The starting design was a 68-residue minibinder against leucine-responsive regulatory protein, a bacterial transcription regulator from Pseudomonadota. Its second strand paired with an edge strand of the target, while its helix lay across a neighboring target helix. All structures and binding outcomes here were computed, and none came from an assay.

Target: MNLDAYDKKIIKELSSDGRMSVSELADRIGLSKTPCQNRLKRLIENEYILGFKAIVNHAKLDMEMVAFTEVTMSDTKESALAAFNTAVSKIPEIEQCHLIAGTFDYLLKIRTRNMNQYRKILAETVSVLPFIESTSTYVSMQPIKEQG

Starting binder: SRPKNPKLLDVRVGVTPDRLFIGLKFKYDDLEDKEQREKDERETRRVFDELGRIYDDFMERQREKAAQ

Co-folded model of the target and the binder:
Amino acid sequence: MNLDAYDKKIIKELSSDGRMSVSELADRIGLSKTPCQNRLKRLIENEYILGFKAIVNHAKLDMEMVAFTEVTMSDTKESALAAFNTAVSKIPEIEQCHLIAGTFDYLLKIRTRNMNQYRKILAETVSVLPFIESTSTYVSMQPIKEQG
Amino acid sequence: SRPKNPKLLDVRVGVTPDRLFIGLKFKYDDLEDKEQREKDERETRRVFDELGRIYDDFMERQREKAAQ
Repeated sequence: MNLDAYDKKIIKELSSDGRMSVSELADRIGLSKTPCQNRLKRLIENEYILGFKAIVNHAKLDMEMVAFTEVTMSDTKESALAAFNTAVSKIPEIEQCHLIAGTFDYLLKIRTRNMNQYRKILAETVSVLPFIESTSTYVSMQPIKEQG
Repeated sequence: SRPKNPKLLDVRVGVTPDRLFIGLKFKYDDLEDKEQREKDERETRRVFDELGRIYDDFMERQREKAAQ
């Protein structure tokens, strides 16, 4: 399925304001309401738009500490990576996990309340990840730019 | 699977008026000696208590600067 100019404008506008009404969206892109709604529905159904979520002020929820954790695996065969990926996907404190083409295997972004909670995550959660060999952690001083 | 033992290998801390650096390195193994696991855990707790104070102090100073 190819996106046309209207579809691309819908994605662009909603990337900036996910709560924009269908009426306002239609006005901005030059369609009436019904065809705009139909396009939006199709974009969601075809997974061009995966969803919408709140942008959360984590500091106000007492969840302001972020650590970036490099993971080295003891085994990097396809099955080992699959097991790690499955285990990581179940951990809500791990906001991101990336397989890295570099000197270590994964980069994790871990969000916690404080340093002591991060220790508990390492001891109780990270330590059960399959094939983990070592980690190197860097604590974020300040998020300068984050999506969402 | 059973939890591996997280052993703290290295701690690096740097503090200046404008910057904080905290680096931590762990090795994970299948240590079964309960006494040694408890010793490793106590050392890690002690280190993280100090790092927590350093982090919280720095973050408080940054909030005070922003409020000026």

Binder Ile22, Leu24, Phe26 and Tyr28 made backbone hydrogen bonds with target Val139, Thr137, Thr135 and Glu133, respectively. On the binder's helix, Phe48, Leu51 and Tyr55 gathered around target Met115. Each variant was built on the baseline, the best design up to that point, and compared with it.

## Y28F

Y28F came back with a predicted gain in affinity. Binder Tyr28 had sat among target Val126, Ser127 and Ile132 through Thr135, hydrogen-bonding to Thr135. Phenylalanine gave up that bond, kept the backbone pairing and also reached target Leu122. This largely greasy site probably suited a plain ring better than one carrying a hydroxyl. Y28F entered the baseline.

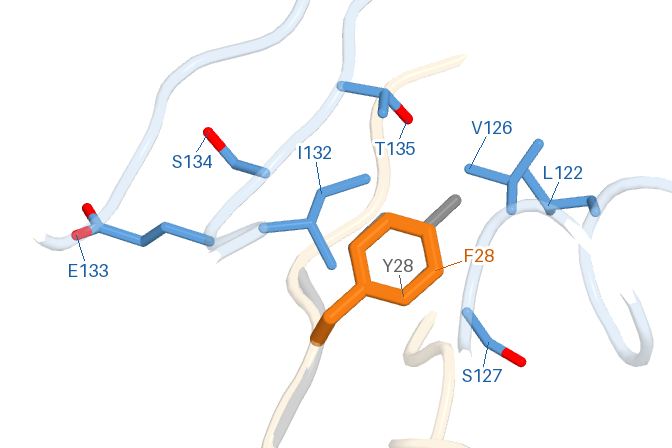
Y28F beside target Leu122, Val126, Ser127 and Ile132 through Thr135, with the old side chain gray, the new one orange and target residues blue. Each close-up shows one of several predicted models, with close polar atoms joined by dashes; a bond that most other predictions lack is treated as absent in the text.

## L24V/M59Q

With L24V/M59Q, the target was expected to be held about as tightly as before. Binder Val24 retained the backbone bond to target Thr137 and added side-chain contact there. Gln59 hydrogen-bonded to the backbone of target Met141, which methionine had only grazed. The new contacts brought no clear benefit, and the baseline stayed.

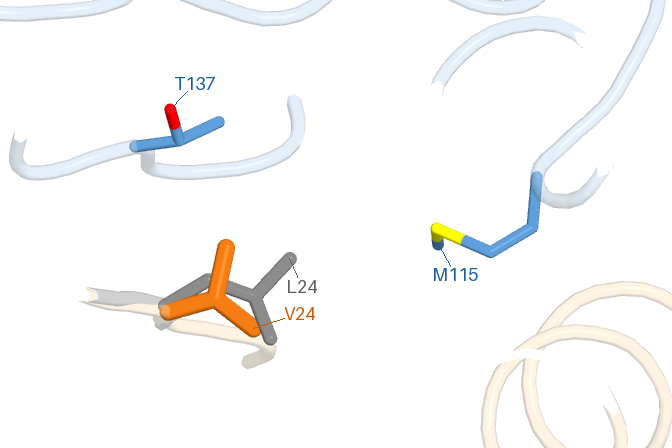
L24V with target Met115 and Thr137.

## K25T/F28W

The model suggested that K25T/F28W lowered affinity. Binder Thr25 replaced lysine's packing against target Ser136 with a hydrogen bond. Trp28 kept phenylalanine's neighbors and restored a hydrogen bond to target Thr135. The contacts did not explain the loss, although both tyrosine and tryptophan made that bond and fared worse, hinting that the site preferred a wholly nonpolar ring.

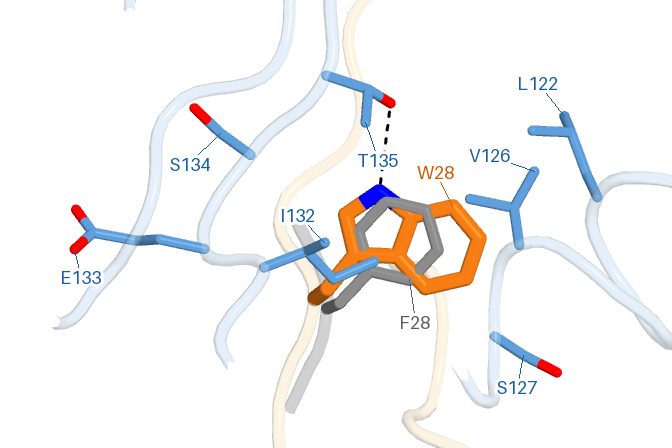
F28W among target Leu122, Val126, Ser127 and Ile132 through Thr135.

## L20I/F26D

Variant L20I/F26D showed a large loss in predicted affinity. Binder Leu20 had rested on target Met141 and Phe26 on target Leu122, but the variant could not be placed reliably, so its contacts were unknown. Burying aspartate's charge against a leucine would be costly, making F26D the likelier cause, though it was not tested alone.

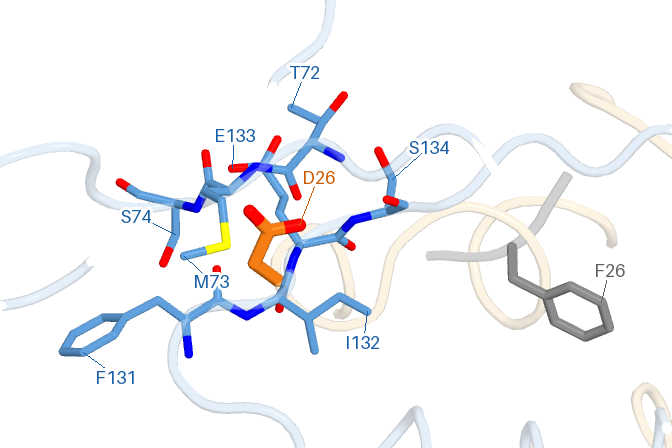
F26D, laid onto the earlier design's pose, with target Thr72 through Ser74 and Phe131 through Ser134.

## F26V/T44K

For F26V/T44K, the computed verdict was a loss. Binder Val26 still touched target Leu122 and paired with Thr135, but Lys44 hardly met target Arg119, where threonine had packed. Binder Tyr55 also lost target Met115. Valine may have been too short, or lysine unwelcome near another positive charge.

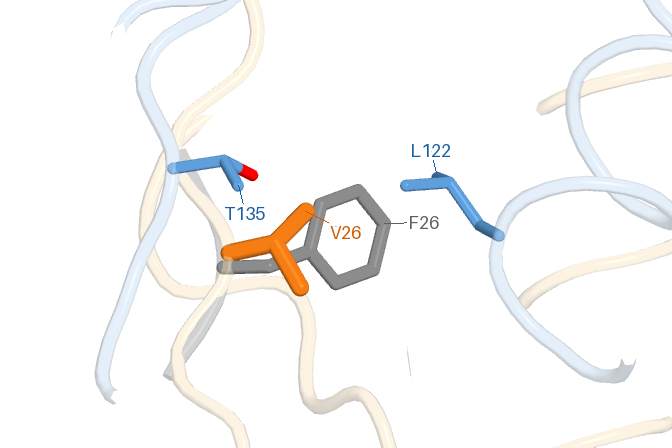
F26V with target Leu122 and Thr135.

## D18E

D18E was predicted to leave the grip on the target essentially unchanged. Both acids at this binder loop position merely brushed target Met141, so the extra methylene apparently had little to act on. The mutation was not kept.

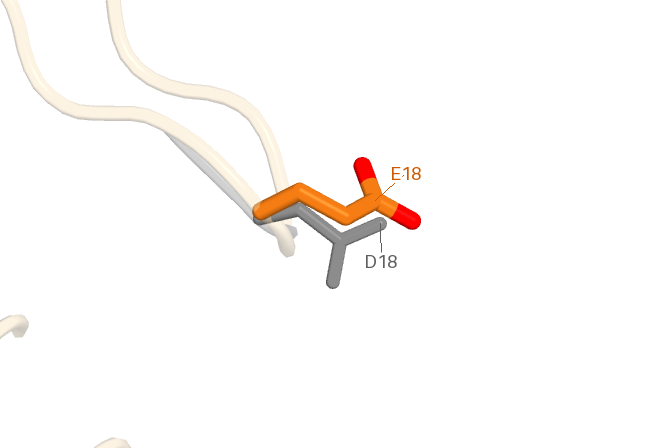
D18E, with no target residue close enough to be drawn.

## K4R/L20E

Modelling put the affinity of K4R/L20E far below the baseline's. Binder Lys4 had paired with the backbone of target Ser127 and leaned on Ile132; arginine hydrogen-bonded to both, while binder Pro3 lost target Val128. Glu20 largely abandoned leucine's contact with target Met141. A carboxylate is a poor partner for methionine, but the rearranged N-terminal loop could also have contributed.

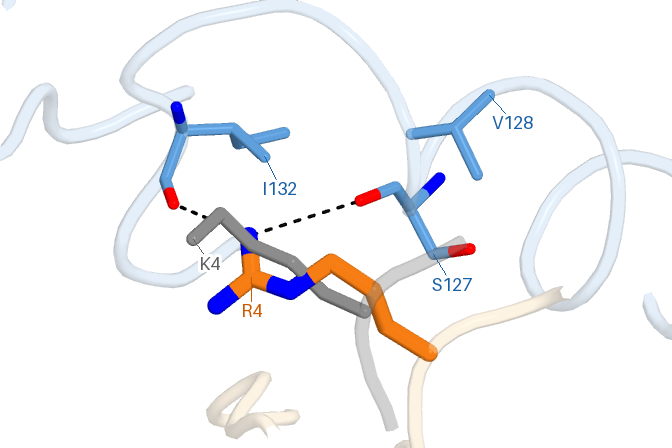
K4R with target Ser127, Val128 and Ile132.

## G23Y/L24M

Evaluated against the target, G23Y/L24M gave a computed gain in affinity. Binder Gly23 had offered almost no contact, whereas tyrosine lay against target Ser136 and Tyr138 and hydrogen-bonded to the serine. Met24 kept the backbone bond and added packing against target Tyr118 and Thr137. Because neighboring strand residues point in opposite directions, the pair plausibly filled space on both faces of the sheet. Both mutations were carried forward.

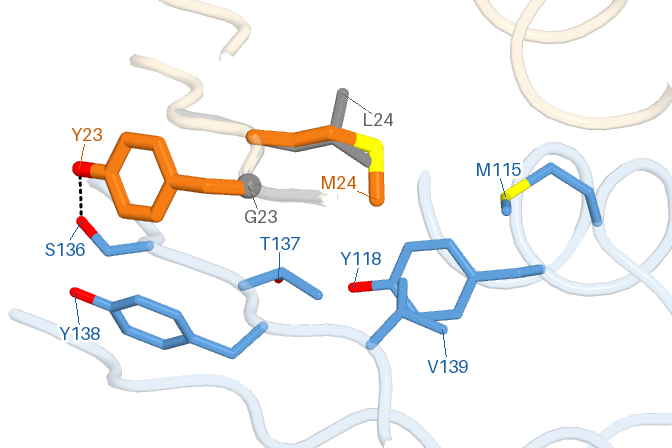
G23Y/L24M with target Met115, Tyr118 and Ser136 through Val139.

## L20Y/L51F

The prediction for L20Y/L51F was a large loss. Binder Tyr20 and Phe51 still met target Met141 and Met115, as the leucines had. However, binder Phe21 lost target Tyr138, and Met24 lost target Tyr118. One or both larger rings may have nudged the strand out of its fit.

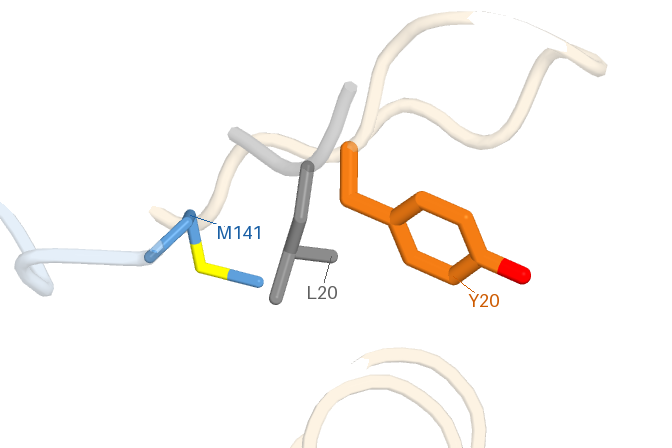
L20Y with target Met141.

## F26L/T44N

With F26L/T44N, the target was expected to be held more tightly. Binder Leu26 preserved the contact with target Leu122 and the backbone bond to Thr135. Asn44 only skimmed target Arg119, as threonine did by this stage. Elsewhere, binder Pro6 gained target Ala123 and Ile22 gained Met115, while Phe48 lost target Tyr118 and Tyr55 lost Met115. Leucine, longer than valine and less bulky than phenylalanine, may have let the interface settle, though its share was not isolated. Both mutations joined the baseline.

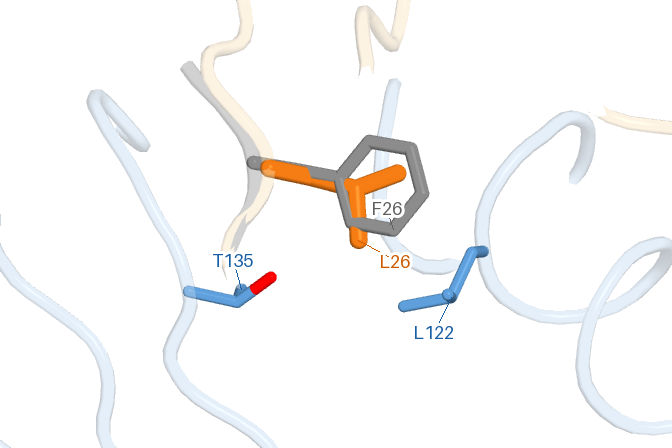
F26L with target Leu122 and Thr135.

## Y23R/R45E

The model suggested weaker binding for Y23R/R45E. Glu45 removed the like-charge pairing of binder Arg45 with target Arg119, but formed no salt bridge. Arg23 kept target Tyr138 and lost tyrosine's interactions with Ser136, while binder Ile22 lost its backbone bond to target Val139. Poorer strand pairing probably outweighed any electrostatic relief.

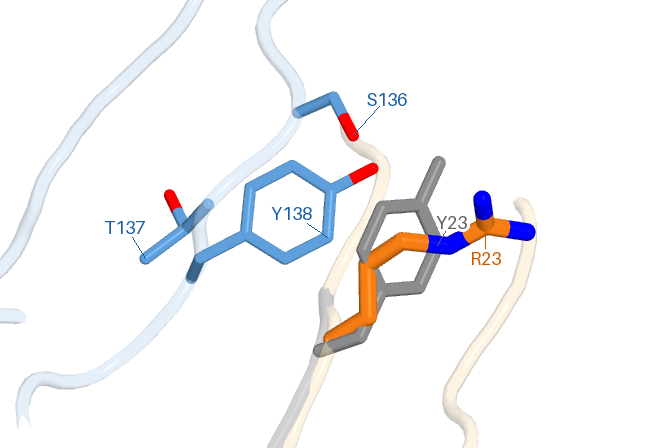
Y23R with target Ser136, Thr137 and Tyr138.

## I22A

Variant I22A, on its own, produced a large drop in predicted affinity. Binder Ile22 had bridged target Met115 and Val139. Alanine touched only Val139 and lost the backbone bond to it, and the flanking binder residues Phe21 and Met24 lost target Tyr138 and Tyr118. Isoleucine's branched side chain likely both filled the space and favored the extended backbone needed for pairing.

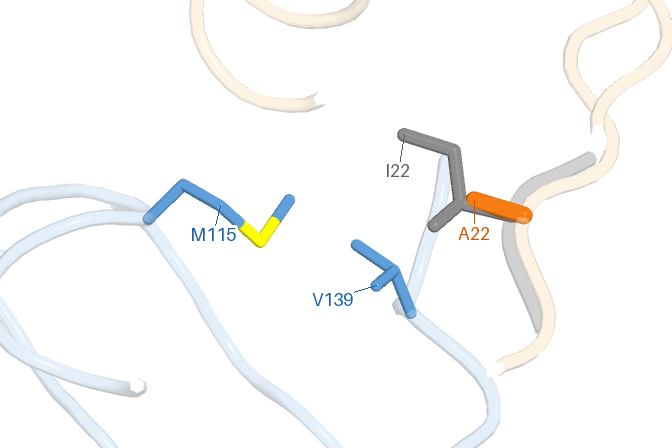
I22A with target Met115 and Val139.

## L20R/D49F

L20R/D49F was computed to lose affinity. Binder Arg20 scarcely reached target Met141, where leucine had packed. Phe49 found no lasting partner, replacing an aspartate that had just grazed target Asn116. The variant thus seemed to give up a useful hydrophobic contact while adding a ring the target did not use.

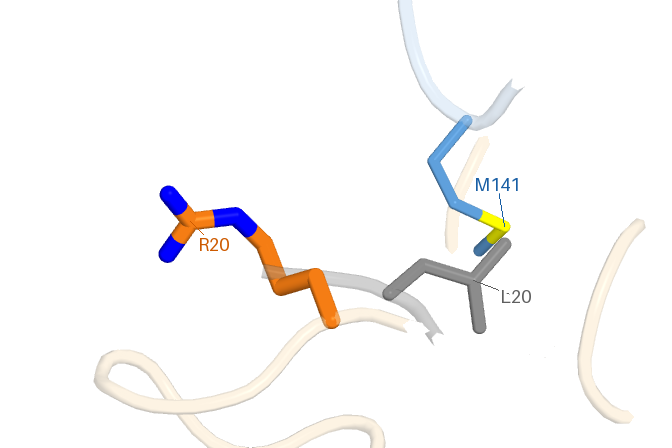
L20R with target Met141.

## L20F/F48H

With L20F/F48H, the predicted hold on the target was weaker. Binder Phe20 added target Val139 to the existing Met141 contact. His48 kept target Met115 and Arg119 but lost Leu122, as did binder Phe28. A smaller, more polar ring probably covered the target helix less well, although Phe20 could have shared the blame.

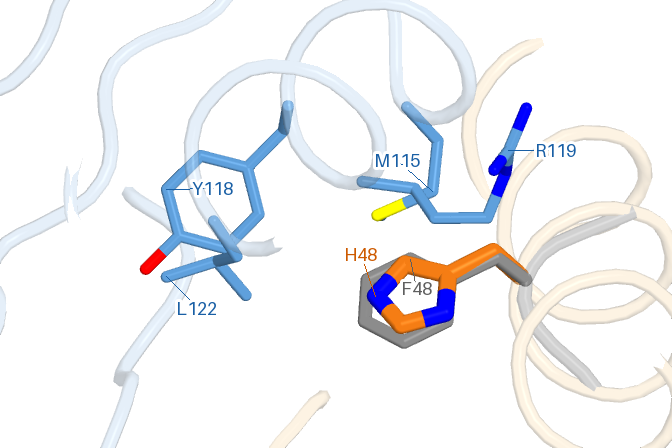
F48H with target Met115, Tyr118, Arg119 and Leu122.

## D18L/L51K

The model suggested that D18L/L51K left affinity much lower. Binder Leu18 remained as marginal to target Met141 as aspartate had been. Lys51 lost most of leucine's contact with target Met115, and binder Met24 and Phe28 lost target Tyr118 and Leu122. Since position 18 hardly engaged the target, the charge introduced into the hydrophobic cluster was the likelier cause.

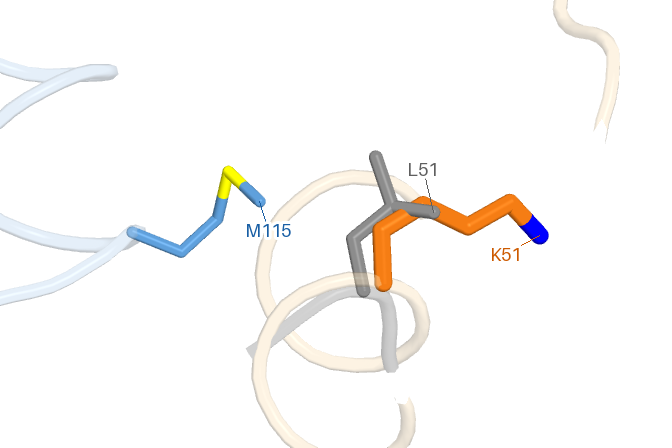
L51K with target Met115.

## T16S/F48V

Variant T16S/F48V showed a large computed loss in affinity. Neither threonine nor serine at binder position 16 made steady contact. Val48, like histidine before it, kept target Met115 and Arg119 but missed Leu122. Binder Phe28 again lost Leu122, and Ile22 lost Met115, suggesting that the large ring at 48 supported the surrounding packing.

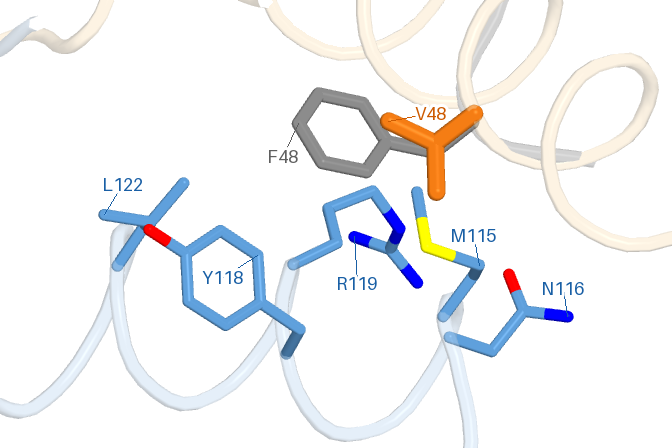
F48V with target Met115, Asn116, Tyr118, Arg119 and Leu122.

## The resulting design

The best design combined G23Y/L24M/F26L/Y28F/T44N. It was predicted to bind far better than the start, with a confidently modelled interface.

Final binder: SRPKNPKLLDVRVGVTPDRLFIYMKLKFDDLEDKEQREKDERENRRVFDELGRIYDDFMERQREKAAQ

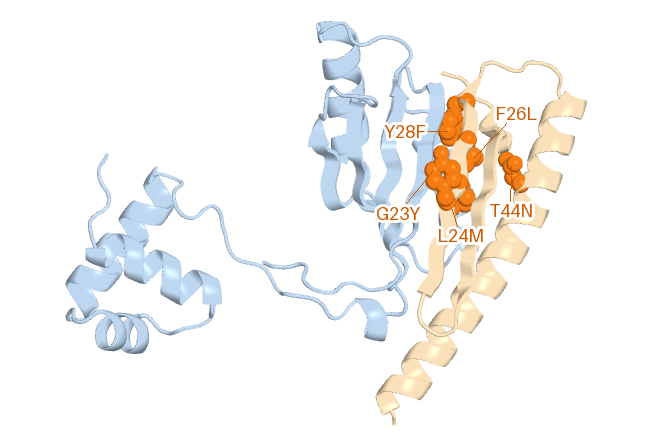
The final complex, with the target pale blue, the binder pale orange and side chains that differ from the start as orange spheres.

The predictions favored a binder strand paired with target Glu133 through Val139, with nonpolar side chains covering target Met115, Tyr118 and Leu122. On that strand, the preferred residues were branched Ile22, long Met24, medium-sized Leu26 and the plain ring of Phe28, with Tyr23 meeting target Ser136 and Tyr138 on the other face. The binder's helix did best with a large hydrophobic ring at 48 and leucine at 51. Every variant replacing binder Leu20, beside target Met141, fared worse, though each carried a second mutation.

The predictions disfavored shrinking binder Ile22 or Phe48, putting charges at 20, 26 or 51, and enlarging the leucines at 20 and 51 into rings. Extra hydrogen bonds alone were no dependable route to better predicted binding; well-fitted hydrophobic packing around an intact strand pairing appeared to matter more.